This site asks a binder to pair with the backbone of an exposed β-strand while accommodating the mixed chemistry around it, where hydrophobic side chains lie among lysines, an arginine and small polar groups. Covering such a surface displaces water, and any polar group buried along the way needs a new partner. The target is a T9SS type A sorting domain-containing protein from a Balneolaceae bacterium, possibly just one domain of it, and the binder is an 85-residue minibinder. Structures and outcomes here are all computed, with binding predicted from a model's rating of the interface rather than measured.

Target sequence: MLKFSAGGEFLYAATQGEGVFRYQLREVVTTSTEPSLDVPKQIRLNQNYPNPFNPSTVIRYSLAQAAMVQLEVFDTSGRKVATLVHRHKAAGEHTVTFDASKLSSGIYLYKLNANGHQISRKMTLVK

Starting binder: ELYADPDLIIRREPDGDYHVRVELYLGNSRGRPVAEMEYDPSTDTYISYRYARGVPRRLRREALRILRRAIEFAKRVIEELRRQQ

Backbone model:
């Protein structure tokens, strides 16, 4: 079933088992290309690079304020396979290298936990 | 046929609310995604679906399928994340 919102910018769809769909019209995003050394405004977890990776990848994250940080890696069944960071870190940008040489090819999740915020991302190991 | 591995971002705020974002890129481009979707698991609502200008209709349909599948994967991940609390 499809419905339009009163504002005309959304398309709603309700299907059994798939939830309600709401579509928004395309937006243009403008970004700065200049490097910045400013302290980040919010916690951020970047996509790992390279991705897919074999067997090492780099994970970058940023903190708006000093925090106790947990950065952990899980397989798709929810089993923790690595702890990459478990310590107090200052505000700013941080980098850690993950070596998955002992893990099987597949999908993994890396989860950043700091100051009650939690961000998870997916990465793909291809050996 | 478009075969890609969308980027998945699952965020949980301190109040416990989750938000899911999935982004699809062509090739190894890290500029602008060709399609993206946002999903609210607490209301089972797809908040938005957007795609880049000029993407052909056939590719838009394929991207929608891929992003919906990634959202279903994200739902399973969130269930596991909740069990770990």
């Amino acid at each position: 079933m499809l419905k339009f919102s009163a504002g005309g910018e959304f398309l709603y769809a309700a299907t059994q088992g798939e939830g309600v769909f709401r579509y928004q019209l395309r937006e243009v995003v403008t970004t700065s290309t200049e490097p910045s050394l400013d302290v980040p405004k919010q916690i951020r977890l970047n996509q790992n690079y390279p991705n897919p990776f074999n067997p090492s990848t780099v994970i970058r994250y940023s903190l708006a304020q000093a925090a106790m940080v947990q950065l952990e890696v899980f397989d798709t069944s929810g089993r923790k396979v690595a702890t990459l960071v478990h310590r107090h870190k200052a505000a700013g940008e941080h980098t850690v290298t993950f070596d998955a040489s002992k893990l099987s090819s597949g999908i993994y999740l890396y989860k950043l936990n700091a100051n009650g915020h939690q961000i998870s991302r997916k990465m793909t190991l291809v050996k | 046929e478009l075969y890609a591995d969308p980027d998945l971002i699952i965020r949980r705020e301190p109040d416990g609310d989750y938000h899911v974002r999935v982004e699809l890129y062509l090739g190894n481009s890290r500029g602008r995604p060709v399609a993206e979707m946002e999903y609210d698991p607490s209301t089972d609502t797809y908040i938005s679906y957007r795609y880049a200008r000029g993407v052909p209709r056939r590719l838009r349909r394929e991207a929608l399928r891929i992003l919906r599948r990634a959202i279903e994967f994200a739902k399973r991940v969130i269930e596991e994340l909740r069990r770990q609390q």

At the outset, the binder's first strand runs along target residues 118 to 122, with backbone hydrogen bonds from binder Ile10 to target Ser120 and from binder Arg12 to target Gln118. The binder's helix lies alongside, resting Phe73 on target Thr76 and Lys122, and Val77 on target Leu109. Each step makes one substitution in the baseline, the best binder so far.

## Step 1: position 49

The run begins with leucine in place of Tyr49, a residue of the binder's fourth strand with no consistent target contact. The variant scores level with the baseline and is not kept. The pose moves, but leucine finds no partner either, suggesting that the interface has little use for this ring.

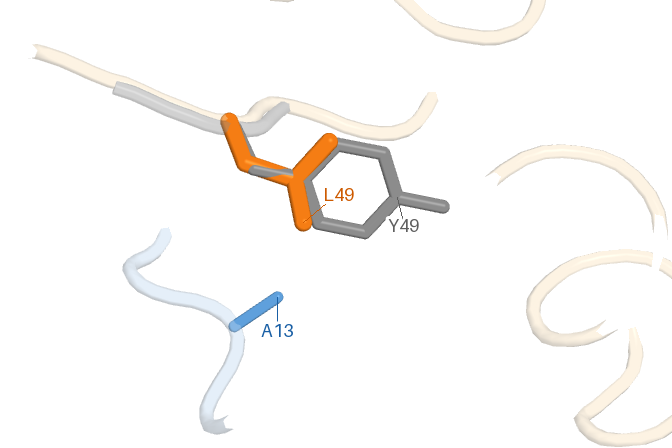
Leucine (orange) in place of Tyr49 (gray) near target Ala13 (blue), with the old binder overlaid on the new pose. The close-ups each come from a single predicted structure, whose polar contacts are dashed; the text goes by what most predictions agree on, which may be fewer bonds.

## Step 2: position 50

Next comes phenylalanine in place of Arg50, on the same strand and also without a stable hold on the target. The predicted effect is strongly negative, and the baseline stands. The complex can no longer be modelled with confidence, so there are no new contacts to interpret. Either the added ring or the missing arginine could be responsible.

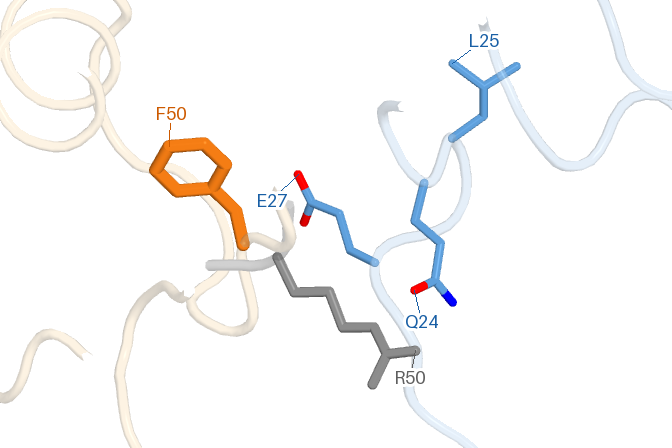
Phenylalanine in place of Arg50, with target Gln24, Leu25 and Glu27.

## Step 3: position 50

This step puts alanine in place of Arg50, reducing that unpartnered side chain to a methyl group. It is far inferior by the score and is dropped. Again no reliable pose emerges. Since large and small replacements fare alike, the arginine itself probably matters, perhaps for the binder's fold or charge distribution, though its contacts do not say how.

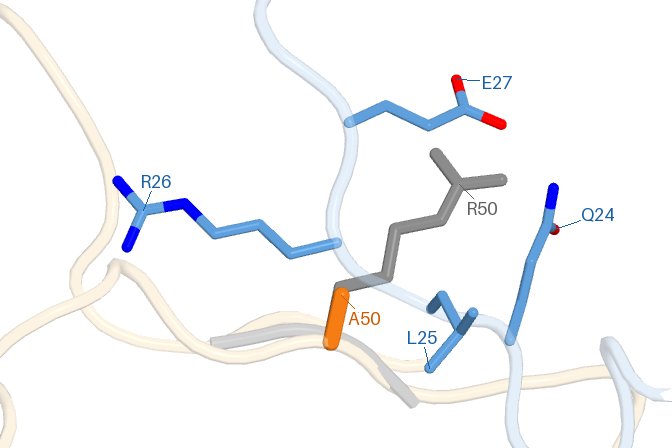
Alanine in place of Arg50, overlaid on the earlier pose, with target Gln24 through Glu27.

## Step 4: position 46

Phenylalanine in place of Tyr46 removes a hydroxyl from a fourth-strand residue that has no regular contact with the target. The variant is predicted to bind better and becomes the baseline. Phe46 makes no lasting contact either, although the pose adjusts. The contacts leave the gain unexplained, and it may be an indirect effect on how the binder sits.

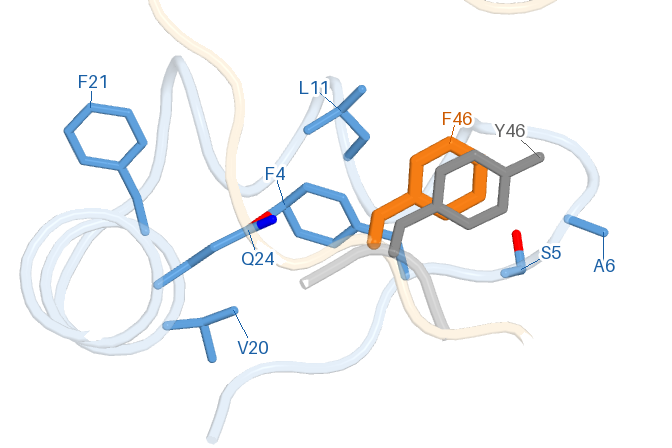
Phenylalanine in place of Tyr46, with target residues including Phe4, Leu11, Val20 and Phe21.

## Step 5: position 81

On the helix, the substitution is tyrosine in place of Leu81, which only grazes target Lys111, Gln118 and Ser120. Tyrosine comes out ahead in the prediction and is carried forward.

Tyr81 lies against target Lys111 and Ser120 and forms a hydrogen bond with the serine. A ring can cover the aliphatic stem of a lysine while its hydroxyl engages a polar neighbour, so it likely suits this patch better than the shorter, nonpolar leucine. As the pose shifts, binder Gln84 loses its packing on target Phe74 and its hydrogen bond to target Lys111, a cost the new contacts apparently outweigh.

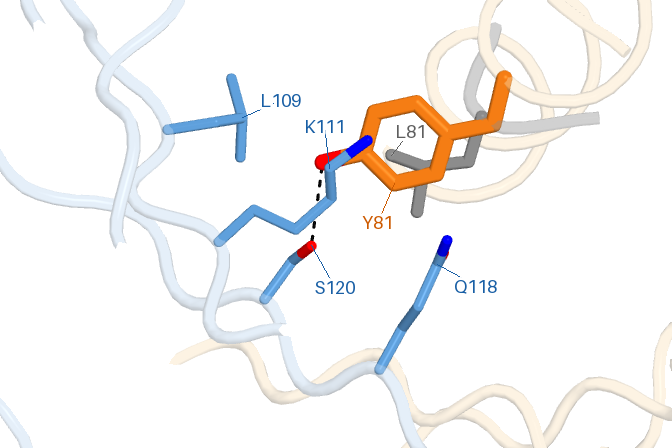
Tyrosine in place of Leu81, with target Leu109, Lys111, Gln118 and Ser120.

## Step 6: position 14

Just past the first strand, we have leucine in place of Pro14, a loop residue resting on target Gly116 and His117. The prediction is essentially unchanged, so proline stays. The binder adopts a different pose, yet Leu14 meets the same two residues. A larger hydrophobic group seems to add little at this turn of the target.

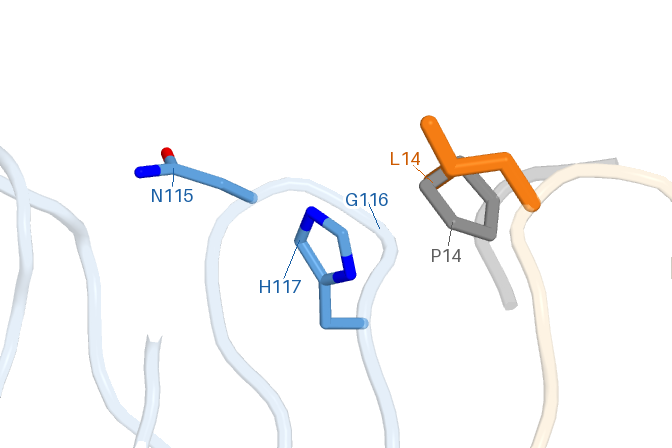
Leucine in place of Pro14, with target Asn115, Gly116 and His117.

## Step 7: position 54

Asparagine in place of Gly54 adds a side chain to a loop position with no persistent target contact. The two designs score about the same, and the baseline is retained. In a shifted pose Asn54 brushes target Arg22, presumably too lightly to matter.

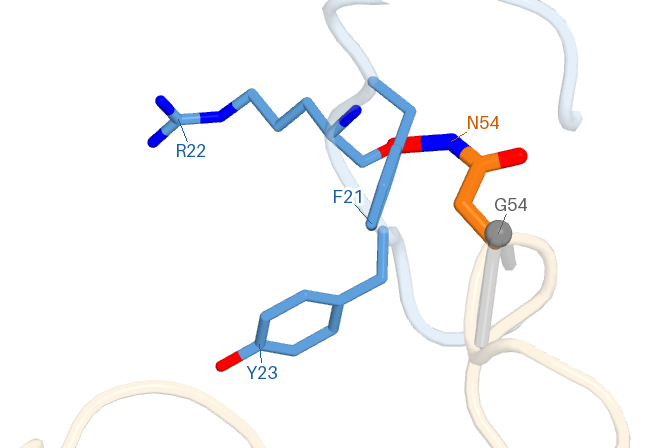
Asparagine in place of Gly54, with target Phe21, Arg22 and Tyr23, and the old binder overlaid on the new pose.

## Step 8: position 9

Within the pairing strand, the substitution is glutamate in place of Ile9, which leans on target Arg121. This variant is superior by the score and takes over as the baseline.

With some movement of the pose, Glu9 keeps the packing on target Arg121, extends it to target Ile119, and forms a salt bridge with the arginine. The likely advantage is that glutamate serves both parts of its neighbour: the methylenes lie along the arginine's stem, and the carboxylate answers a charge that isoleucine cannot.

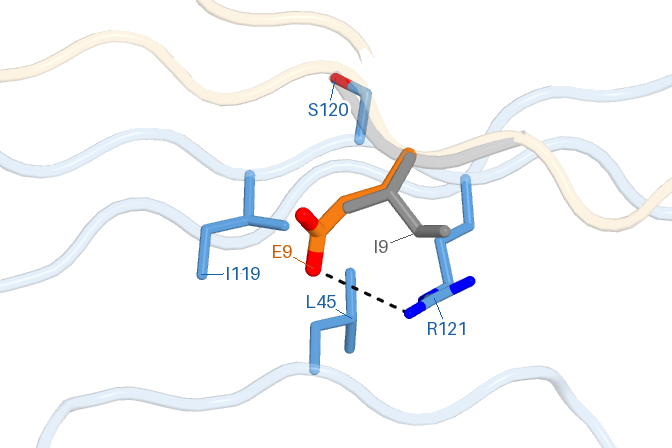
Glutamate in place of Ile9, with target Leu45, Ile119, Ser120 and Arg121, and the old binder overlaid on the new pose.

## Step 9: position 46

Here the binder takes leucine in place of Phe46, a ring that holds no steady contact with the target. The predicted effect is neutral, and phenylalanine remains. Leu46 just reaches target Tyr23, and the altered pose brings binder Tyr3 onto target Pro52. With leucine matching phenylalanine and tyrosine trailing it, the position may simply prefer a fully nonpolar side chain.

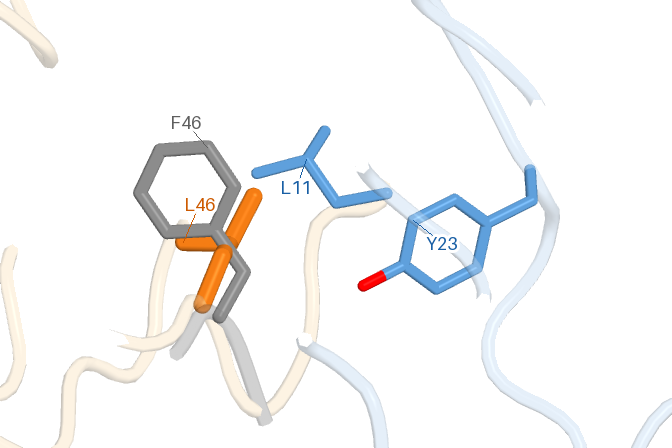
Leucine in place of Phe46, with target Leu11 and Tyr23, and the old binder overlaid on the new pose.

## Step 10: position 14

Glycine in place of Pro14 removes the ring that sits on target Gly116 and His117. It comes out even in the prediction and is not adopted. The pose shifts, Gly14 makes a backbone hydrogen bond with target Gly116, and binder Glu13 gains packing on target His117. These may roughly compensate for the lost proline contacts and a more flexible loop.

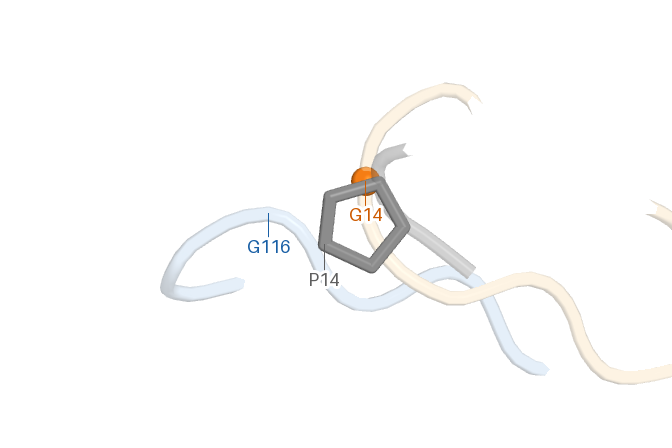
Glycine in place of Pro14, with target Gly116, and the old binder overlaid on the new pose.

## Step 11: position 53

The next substitution is tyrosine in place of Arg53, a loop residue with no settled target partner. Predicted binding is about the same, so the baseline holds. Despite a shift in pose, the tyrosine also stays unengaged. Unlike binder Arg50, this arginine appears dispensable.

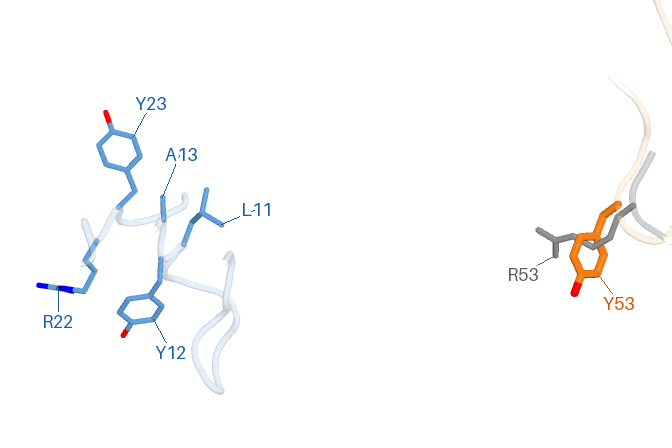
Tyrosine in place of Arg53, with target residues including Tyr12, Arg22 and Tyr23.

## Step 12: position 14

Glutamine in place of Pro14 puts a polar side chain where the proline meets target Gly116 and His117. It scores on a par with the baseline, which keeps its proline. In an adjusted pose, Gln14 retains both contacts and adds a hydrogen bond to the backbone of target Asn115. An exposed bond may be worth little more than the bonds to water it replaces, and the position looks broadly tolerant.

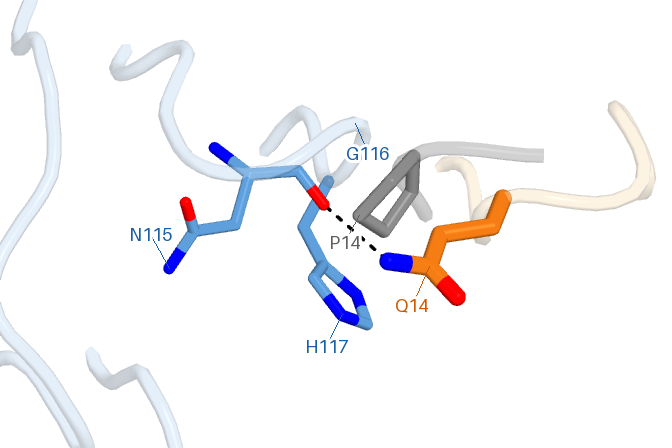
Glutamine in place of Pro14, with target Asn115, Gly116 and His117.

## Step 13: position 9

Now comes valine in place of Glu9, which packs against target Ile119 and Arg121 and pairs with the arginine's charge. The variant is predicted to bind much worse, and glutamate is kept.

Val9 still touches the arginine, but the salt bridge and the Ile119 contact are gone. New packing of binder Phe73 on target Leu109 in the shifted pose does not make up the difference. Valine and isoleucine are both good strand formers and both trail glutamate, which suggests that charge and reach count for more here than strand propensity.

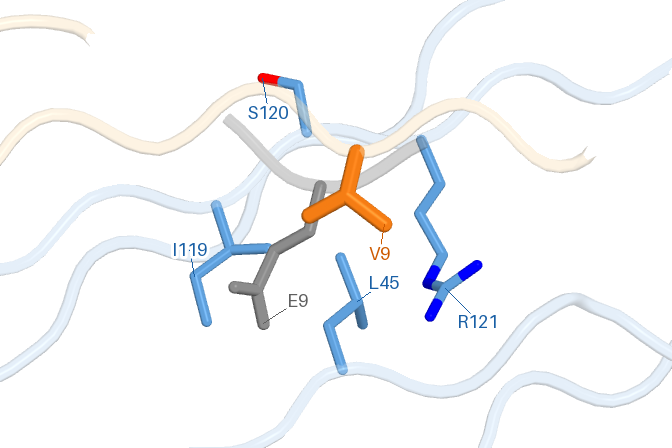
Valine in place of Glu9, with target Leu45, Ile119, Ser120 and Arg121.

## Step 14: position 53

With phenylalanine in place of Arg53, a nonpolar ring replaces a loop charge that has no regular target contact. The score shows no real difference, and arginine stays. The pose moves without giving Phe53 a stable partner. As with tyrosine, the ring seems to have nothing to work against.

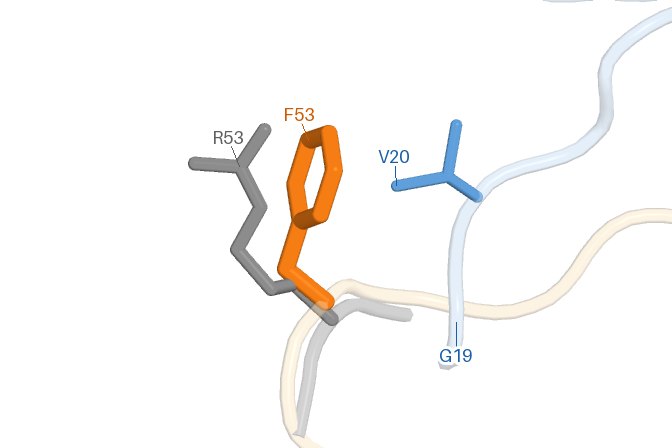
Phenylalanine in place of Arg53, with target Gly19 and Val20, and the old binder overlaid on the new pose.

## Step 15: position 80

Aspartate in place of Glu80 shortens a helix side chain that rests on target Gly78. The variant ties with the baseline in the prediction and is set aside. The pose shifts and Asp80 loses the contact, so that bit of packing probably contributes little.

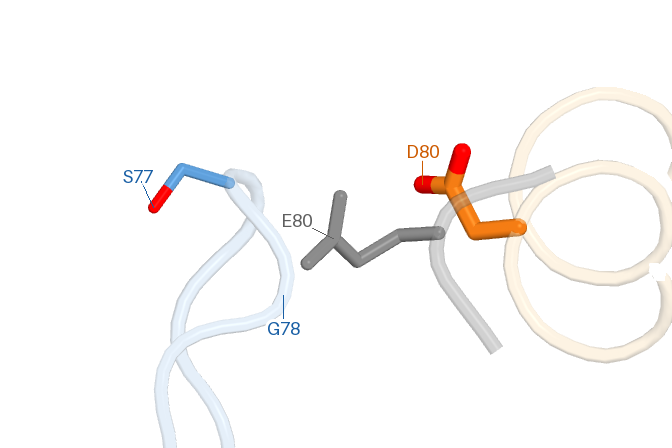
Aspartate in place of Glu80, with target Ser77 and Gly78.

## Step 16: position 5

Glutamate in place of Asp5 lengthens a loop residue that forms a salt bridge with target Lys122 and a hydrogen bond with target Thr124. The predicted effect is negligible, leaving aspartate in the baseline. Glu5 makes both interactions from a shifted pose, so the site appears to accept a carboxylate at either length.

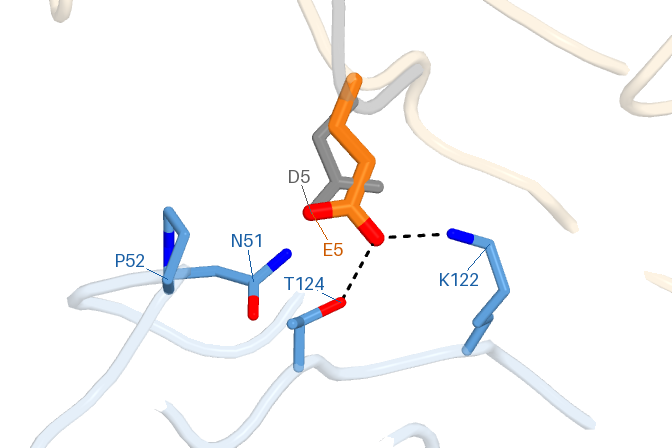
Glutamate in place of Asp5, with target Asn51, Pro52, Lys122 and Thr124, and the old binder overlaid on the new pose.

## Step 17: position 64

This step tries alanine in place of Leu64, a helix residue with no sustained target contact. It scores neither clearly above nor below the baseline and is not retained. The pose changes somewhat, but Ala64 is equally uninvolved, consistent with a position outside the interface.

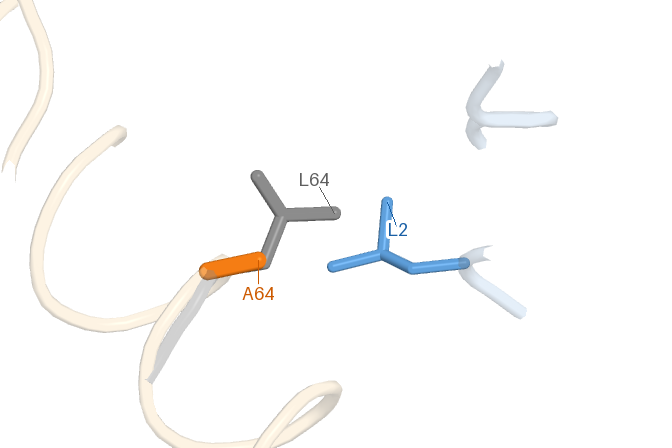
Alanine in place of Leu64, with target Leu2, and the old binder overlaid on the new pose.

## Step 18: position 8

Back on the first strand, the substitution is methionine in place of Leu8, which lies against target Lys122. The designs are comparable by the score, so leucine stays. Met8 packs on the same lysine after a shift in pose. Either hydrophobic side chain can presumably cover the lysine's stem.

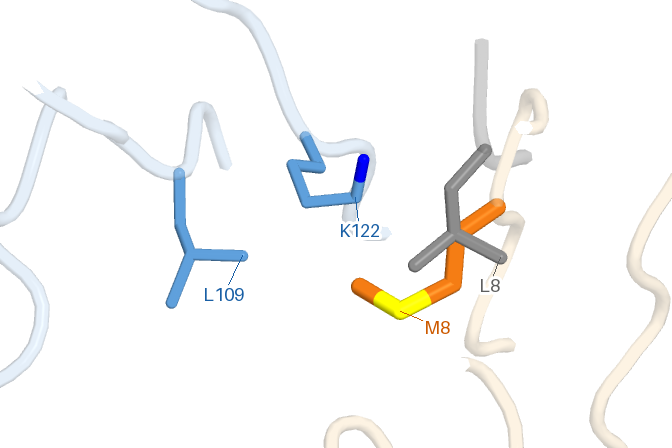
Methionine in place of Leu8, with target Leu109 and Lys122.

## The resulting design

The best design carries three substitutions: phenylalanine in place of Tyr46, tyrosine in place of Leu81 and glutamate in place of Ile9. It is predicted to bind far better than the starting binder, with a confidently modelled interface.

Final binder: ELYADPDLEIRREPDGDYHVRVELYLGNSRGRPVAEMEYDPSTDTFISYRYARGVPRRLRREALRILRRAIEFAKRVIEEYRRQQ

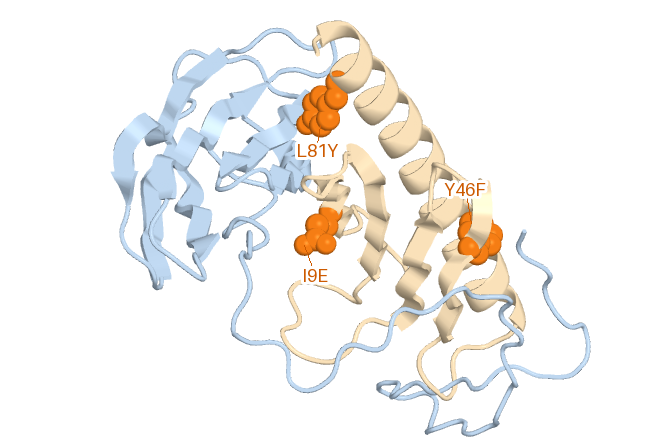
The final complex, with the target in pale blue, the binder in pale orange and the side chains that differ from the start as orange spheres.

## What this target wants

The predictions favor a binder strand whose positions 10 and 12 pair with the backbone of target Ser120 and Gln118, with acidic side chains facing the basic residues nearby. The clearest case is glutamate at binder position 9, opposite target Arg121. At binder position 5, either aspartate or glutamate serves target Lys122 and Thr124, while leucine or methionine at position 8 covers that lysine's stem.

On the helix, the predictions favor tyrosine at position 81, offering a ring to target Lys111 and a hydrogen bond to target Ser120. Binder Phe73 and Val77 supply hydrophobic packing around target Ile107 and Leu109, though neither was varied. Outside the main interface, phenylalanine or leucine is preferred at binder position 46.

The changes to avoid are a branched hydrophobic residue at binder position 9 and the loss of binder Arg50, which packs on target Phe10 in the final model but proved sensitive before it showed any steady contact. Binder positions 14, 49, 53, 54, 64 and 80 tolerate the substitutions tried, with no predicted gain.